# Replacements in a minibinder against citrate lyase holo-[acyl-carrier protein] synthase

The target was citrate lyase holo-[acyl-carrier protein] synthase from Sphaerochaeta.

Target sequence: MATLEEILQAREDRCAMQTSLIEKHMSPLVSCTMNIPGPHKNSDLIQACFDKAMEAFVQRNQGVLEEVLEQQKETGPERYFIVLGGTNLYALKRRLAFFEQVFPIGRWLDLDLKDSDGIAITRKDITLEQRRCLLCNRPAKECARSERHSLEDLLALTEKELVLFLKKM

Starting binder, 83 residues: QSILEELEDDFTFLIEGFLDYDNFDDASVDFLVRFILGVAPGHAEEVAERFLELLEEESSDSEESREFARRFRERFRARLEAQ

Backbone model:
């Protein structure tokens, strides 16, 4: 179980890791993590789902992405890919957002893109709306800020959908 | 150059995902309506029709894709009328 402080520190550590990898490889970077509600950010279920999602992700991005780092942490699984030359980064960002949309557990994935200067390419940059809440169709940030849903409801949905995903895969 | 040409590969990617993962749900309808309205203001109807042409071609006009198209048209029109 991760404390709020550990979760926040993990975000800072990921940002530092991204900067380091971008500088080392002189390349844009894709960072893959999961958005799991509550303090249990990793488990055998979560790791298995992430591994299956990454298998599909890698297959659909052959020739575009090359993996450079994998980390398994209590704060969540992490995989990092450099972007091979000649790739249109806005087109890549659209493909990342589309994968989050179409993949069965895509709503629990966070596929981030930064350019070679370390600047995030965001959904706004490609004219996509904010991510939507898991339980209602409100923007996720607005829904979370209003505390519309209990943590228990979010966790129940998450467990149900992740278990179903593994059974079908 | 044209927004239509830039988006055709993206639509093919989305449609292949809908087919591969059997993801013809209402959330995907809503996502696509919002995406097209956002990316092509002033040309959204042309872009929407191109998406629907590609969906028909790629899905071999399956029953699931026809129902998805029907729901898409209904919600797309409703969003346009509401502005």
């Amino acid at each position: 179980m991760a404390t709020l402080e550990e979760i926040l520190q993990a975000r800072e550590d990921r940002c530092a890791m991204q900067t380091s990898l971008i500088e080392k490889h002189m390349s844009p970077l894709v960072s893959c993590t999961m958005n799991i509600p509550g303090p249990h950010k990793n488990s055998d279920l979560i790791q298995a789902c992430f591994d299956k999602a990454m298998e599909a992700f890698v297959q659909r991005n052959q020739g575009v992405l090359e993996e450079v780092l994998e980390q398994q942490k209590e704060t969540g699984p992490e995989r990092y890919f450099i972007v091979l030359g000649g790739t249109n980064l806005y087109a890549l960002k659209r493909r990342l957002a589309f994968f989050e949309q179409v993949f069965p557990i895509g709503r629990w994935l966070d596929l981030d893109l930064k350019d070679s200067d370390g600047i995030a390419i965001t959904r706004k940059d490609i004219t996509l709306e904010q991510r939507r809440c898991l339980l209602c169709n409100r923007p996720a940030k607005e829904c979370a800020r209003s505390e519309r849903h209990s943590l228990e409801d979010l966790l129940a949905l998450t467990e149900k959908e992740l278990v179903l995903f593994l059974k079908k895969m | 150059q044209s927004i239509l040409e830039e988006l055709e590969d993206d639509f093919t990617f989305l449609i292949e995902g809908f087919l591969d993962y059997d993801n013809f749900d209402d959330a995907s309808v809503d996502f696509l309506v919002r995406f097209i309205l956002g990316v092509a203001p002033g040309h959204a109807e042309e872009v929407a029709e191109r998406f629907l042409e590609l969906l028909e071609e790629e899905s071999s006009d399956s029953e699931e894709s026809r129902e998805f198209a029907r729901r898409f048209r209904e919600r797309f029109r409703a969003r346009l009328e509401a502005q």

All structures and binding outcomes here were computed, and none was measured experimentally.

## Step 1: F13A + L14R

Versus the starting design, F13A + L14R was predicted to bind far worse. In binder helix 1, Phe13 had rested against target Arg60, Arg95 and Phe98, and Leu14 against target Phe98. The variant could not be placed reliably. Removing a ring while adding a charge probably spoiled this hydrophobic patch. The start remained the working design.

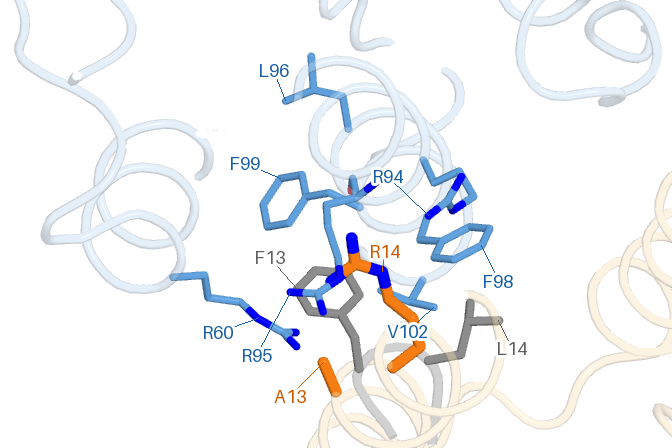
F13A and L14R overlaid on the earlier pose near target Arg60, Arg95 and Phe98, with old side chains gray, new ones orange and target residues blue. These views use one predicted model apiece and draw its polar contacts as dashes; a bond that most other predictions lack is treated as absent in the text.

## Step 2: D9Y + F13Y + Y21D + V39N

Computationally, the binder carrying D9Y + F13Y + Y21D + V39N bound far less favorably than the working design and was dropped. No dependable pose emerged. Binder Asp9 and Val39 had made little or no contact, while Tyr21 had covered target Val102, Phe103 and Pro104. Likely causes were a carboxylate facing that nonpolar surface or a hydroxyl added at binder position 13.

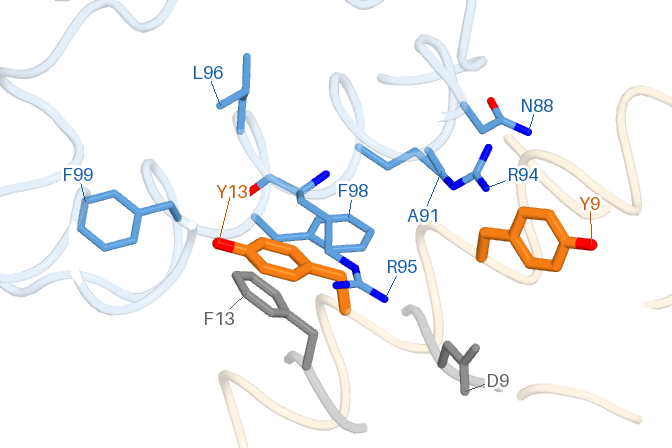
F13Y and D9Y overlaid on the earlier pose near target Arg94, Arg95 and Phe98.

## Step 3: D10H + A27G

Under D10H + A27G, predicted affinity went down, and neither replacement was kept. Binder Asp10 had formed a salt bridge with target Arg94; the bulkier His10 lay against target Ala91, Arg94 and Phe98 without it. Binder Gly27 grazed target Gln101 as alanine had, but binder Asn23 lost its hydrogen bond to that residue's backbone. Crowding by histidine or helix loosening by glycine may have contributed.

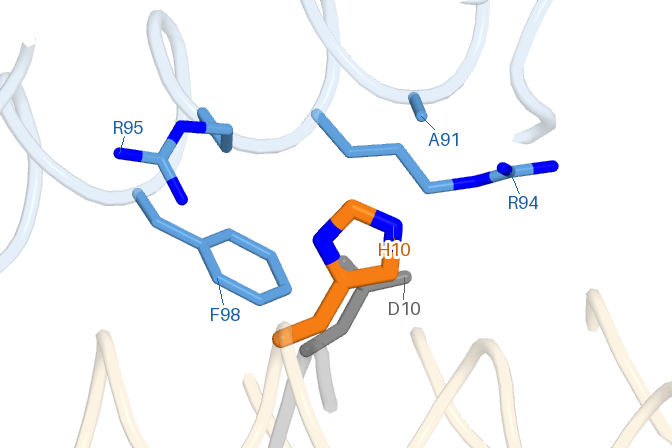
D10H beside target Ala91, Arg94 and Phe98.

## Step 4: G17L

The G17L replacement seemed to help predicted binding and entered the working design. In binder helix 1, Gly17 had hardly reached the target, whereas Leu17 nestled against target Arg60, Phe98, Phe99 and Val102. Binder Asp20 also gained a salt bridge to target Arg60. Filling this largely nonpolar space apparently outweighed the loss of hydrogen bonds from binder Phe13 and Asn23 to target Arg60 and Gln101, respectively, and of binder Tyr21's packing against target Val102.

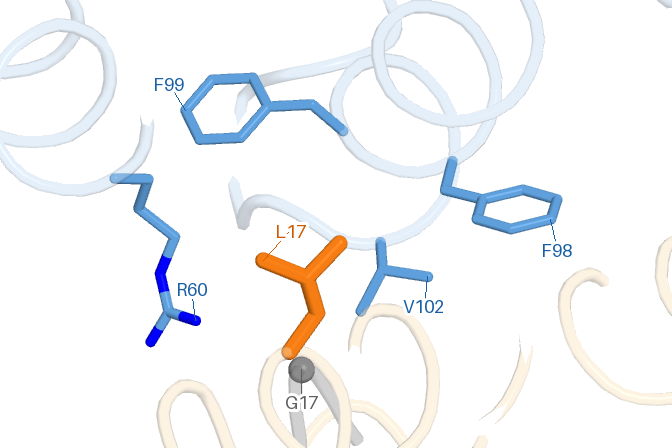
G17L among target Arg60, Phe98, Phe99 and Val102.

## Step 5: E6V + S28N

The model's output for E6V + S28N was improved binding, and both were carried forward. In binder helix 2, Ser28 by then only brushed target Gln101, and the longer Asn28 hydrogen-bonded to it. Binder Val6 just reached target Arg94, where glutamate had made no lasting contact. The hydrogen bond was the likelier explanation, though neither replacement was tried alone.

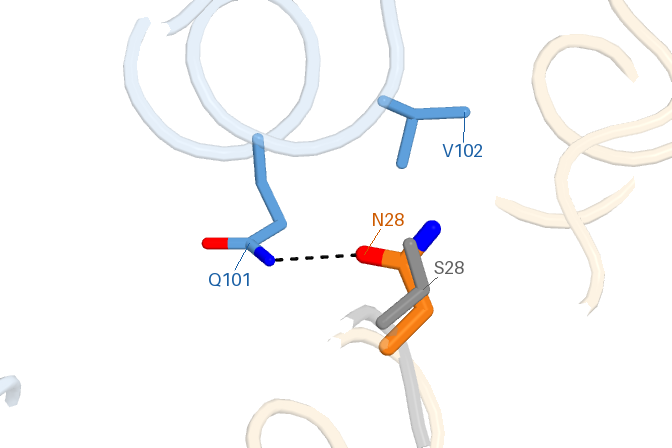
S28N beside target Gln101 and Val102.

## Step 6: D9R + D20T

Variant D9R + D20T behaved in the prediction much like the working design, which was retained. Binder Thr20 exchanged aspartate's salt bridge with target Arg60 for a hydrogen bond and packing, perhaps an even trade. Binder position 9 lost only a glancing contact with target Arg95.

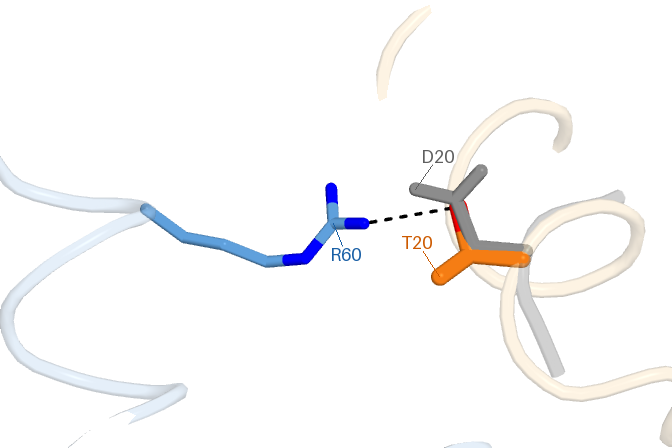
D20T beside target Arg60.

## Step 7: D9A + F13W + Y21H + A27P

Against the working design, D9A + F13W + Y21H + A27P was predicted to bind worse and was set aside. Binder Trp13 added hydrogen bonding to target Arg60 and packing against Arg60 and Phe99. However, binder His21 lost tyrosine's hydrogen bond and packing with target Arg60, and Pro27 put a residue without a backbone NH into binder helix 2. Those costs may have masked any benefit from tryptophan.

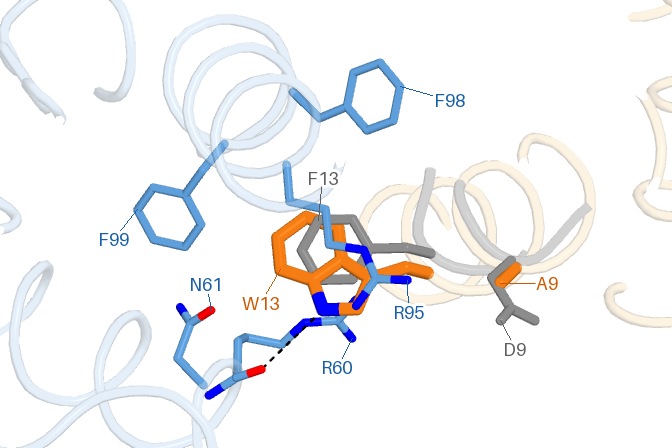
F13W and D9A near target Arg60, Arg95, Phe98 and Phe99.

## Step 8: L17Y + N23D

In the computation, the binder carrying L17Y + N23D compared very unfavorably with the working design and was discarded. Its placement on the target was uncertain. Tyrosine may have been too large or polar for the space binder Leu17 had filled. Binder Asp23, in a loop, also lacked the side-chain donor of Asn23, which had hydrogen-bonded to the backbone of target Val102.

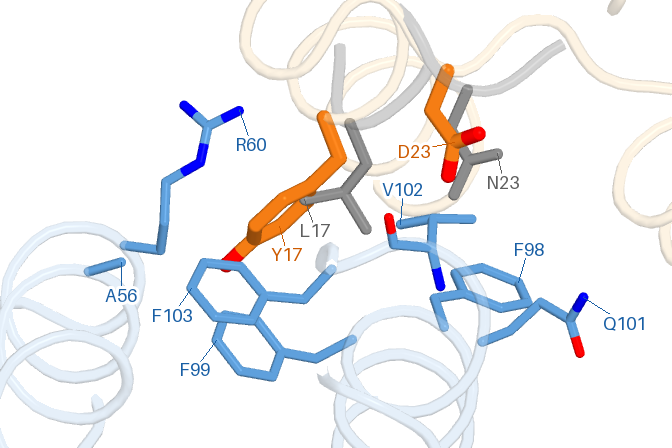
L17Y and N23D near target Arg60, Phe98, Phe99 and Val102.

## Step 9: L14M + N28S

With L14M + N28S, modelled affinity fell, so the working design stood. Binder Met14 leaned on target Phe98 as leucine had, but Ser28 gave up the hydrogen bond to target Gln101. This supported the reading of step 5 without excluding a cost from the more flexible methionine.

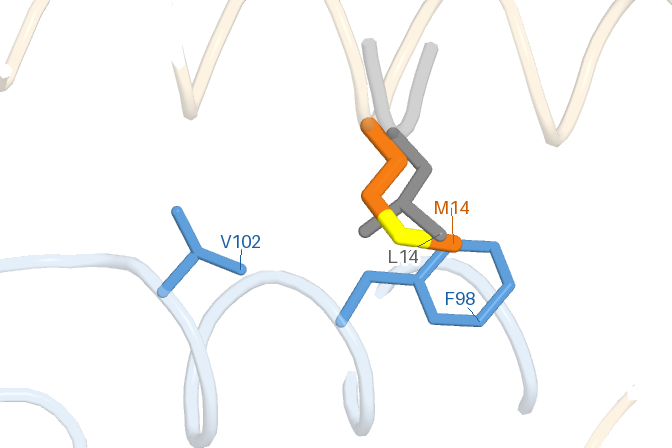
L14M beside target Phe98 and Val102.

## Step 10: L7E + D10E

The L7E + D10E change appeared to hurt predicted binding and was not adopted. Binder Glu10 kept the salt bridge to target Arg94 but left Phe98, and binder Glu7 lost leucine's light touch on that arginine. Despite gains nearby, binder Phe13, Leu17 and Phe35 lost packing against target Phe98, Phe99 and Arg94, respectively. The longer acid at position 10 may have shifted helix 1.

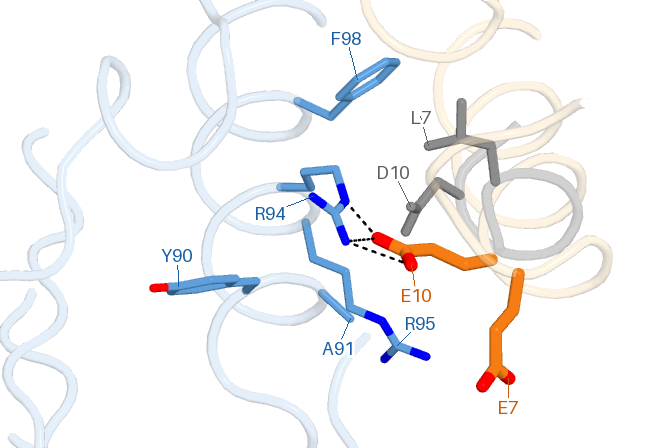
D10E and L7E near target Ala91, Arg94 and Phe98.

## Step 11: A69G

For A69G, the model returned essentially unaltered binding, and alanine stayed. This position in binder helix 4 had no consistent target contact with either residue.

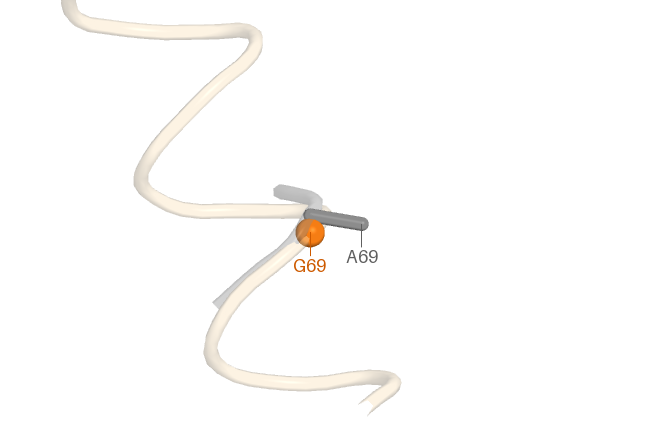
A69G, with no target residue close enough to draw.

## Step 12: L17I + A27L + F31L + V39F

Variant L17I + A27L + F31L + V39F was modelled as a weaker binder and was left behind. Binder Ile17 and Leu31 both lost packing against target Phe98, and Leu31 also missed target Leu128. Binder Leu27 made only marginal contact, and Asn28 lost its hydrogen bond to target Gln101. New contacts, including binder Phe39 against target Arg94, apparently could not offset the thinner packing at the center.

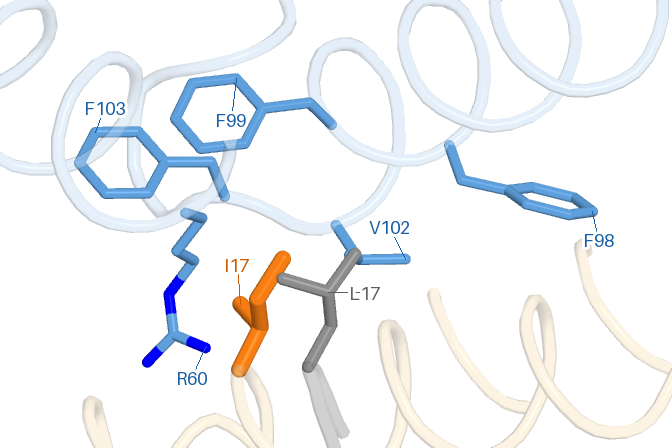
L17I among target Arg60, Phe98, Phe99 and Val102.

## Step 13: D9E

Compared with the working design, D9E was predicted to bind about equally well and was not carried forward. Either acid at binder position 9 merely skimmed target Arg95, so the extra length seemed to offer little.

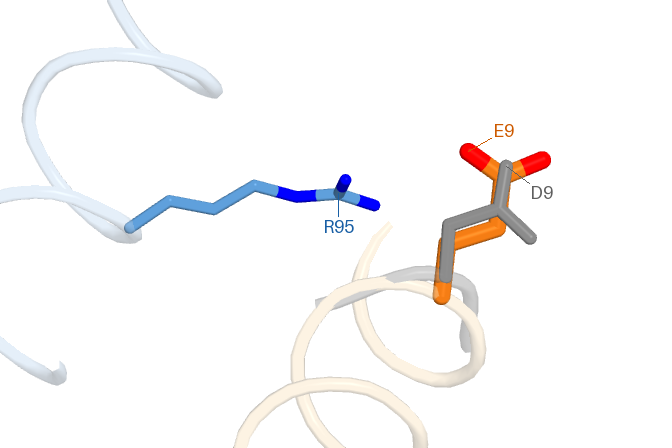
D9E beside target Arg95.

## Step 14: F31Y + V39P

Computationally, the binder carrying F31Y + V39P bound far worse than the working design and was rejected. Binder Tyr31 stayed against target Phe98 and Gln101 but lost Leu128, while binder Pro39 lost valine's slight contact with target Thr127. These small losses hardly explained so large a drop. A poorly accommodated hydroxyl or a proline distorting helix 2 may have mattered more.

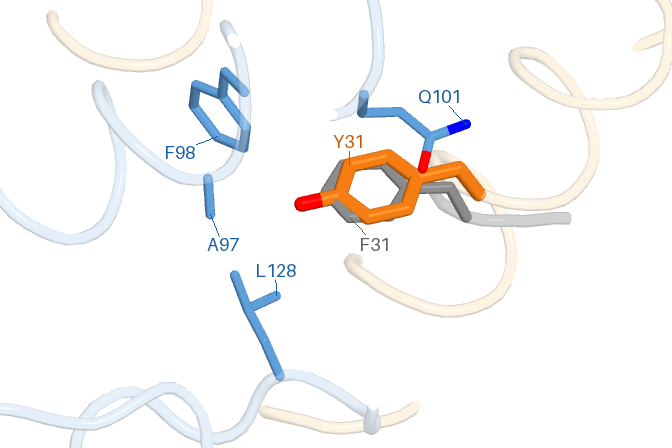
F31Y among target Phe98, Gln101 and Leu128.

## Step 15: D10S + D20E

Under D10S + D20E, predicted affinity went up, and both joined the working design. Binder Ser10 replaced the salt bridge to target Arg94 with a hydrogen bond, and binder Leu7 settled against that arginine. Binder Glu20 preserved the salt bridge to target Arg60, which also paired with binder Glu16. A smaller residue at 10 may have let helix 1 seat better, or the longer acid at 20 may have reached its partner more easily.

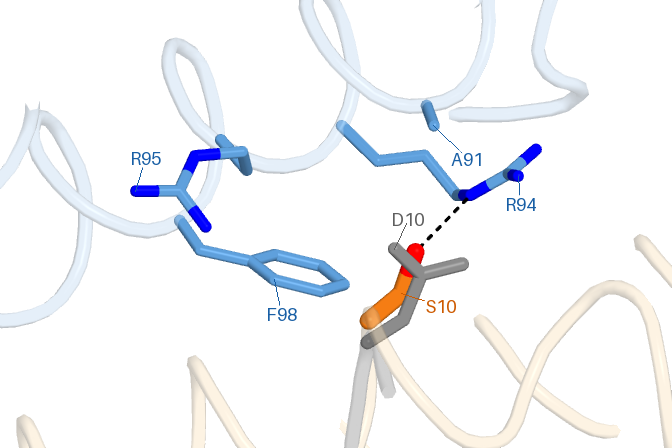
D10S beside target Ala91, Arg94 and Phe98.

## Step 16: N23A + R34K + G38N + V39A

The N23A + R34K + G38N + V39A change seemed to help computed binding and was kept. The contacts did not explain why. Binder Ala23 lost the hydrogen bond to the backbone of target Val102. Binder Lys34 lost the salt bridge to target Glu129 while staying near the like charge of target Arg132. Binder Asn38 and Ala39 touched the target only lightly, around its Thr127.

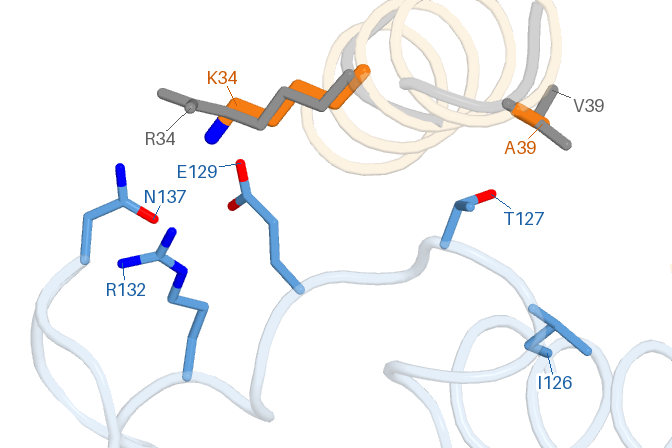
R34K and V39A near target Thr127, Glu129 and Arg132.

## The final design

The best design carried E6V + D10S + G17L + D20E + N23A + S28N + R34K + G38N + V39A. It was predicted to bind far better than the start, with a confidently modelled interface.

Final sequence: QSILEVLEDSFTFLIELFLEYDAFDDANVDFLVKFILNAAPGHAEEVAERFLELLEEESSDSEESREFARRFRERFRARLEAQ

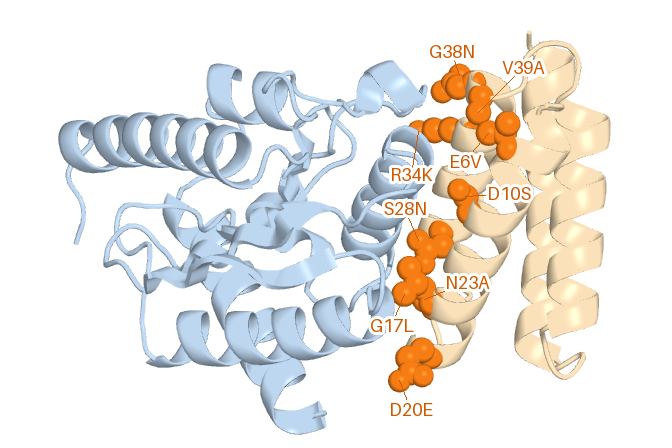
The final complex, with the target pale blue, the binder pale orange and side chains that differ from the start as orange spheres.

## What this target wants from a binder

The predictions favored a hydrophobic face around target Phe98, Phe99, Val102 and Leu128, supplied by binder Phe13, Leu14, Leu17, Phe18, Phe31 and Phe35. Binder Tyr21 extended it over target Phe103 and Pro104. Leucine at 17 had the clearest support, as the only gain traced to a single replacement.

Around that face, they favored a small polar residue at binder position 10 for target Arg94, acids at 16 and 20 for target Arg60, and asparagine at 28 for target Gln101. Binder positions 9 and 69 tolerated change, and the salt bridges to target Arg94 and Glu129 were dispensable.

They disfavored variants with charges at binder positions 14 or 21, smaller residues or tyrosine at 13 or 31, tyrosine or isoleucine at 17, larger residues at 10, or proline in helix 2. Each of these came with other replacements, so its individual cost remained an inference.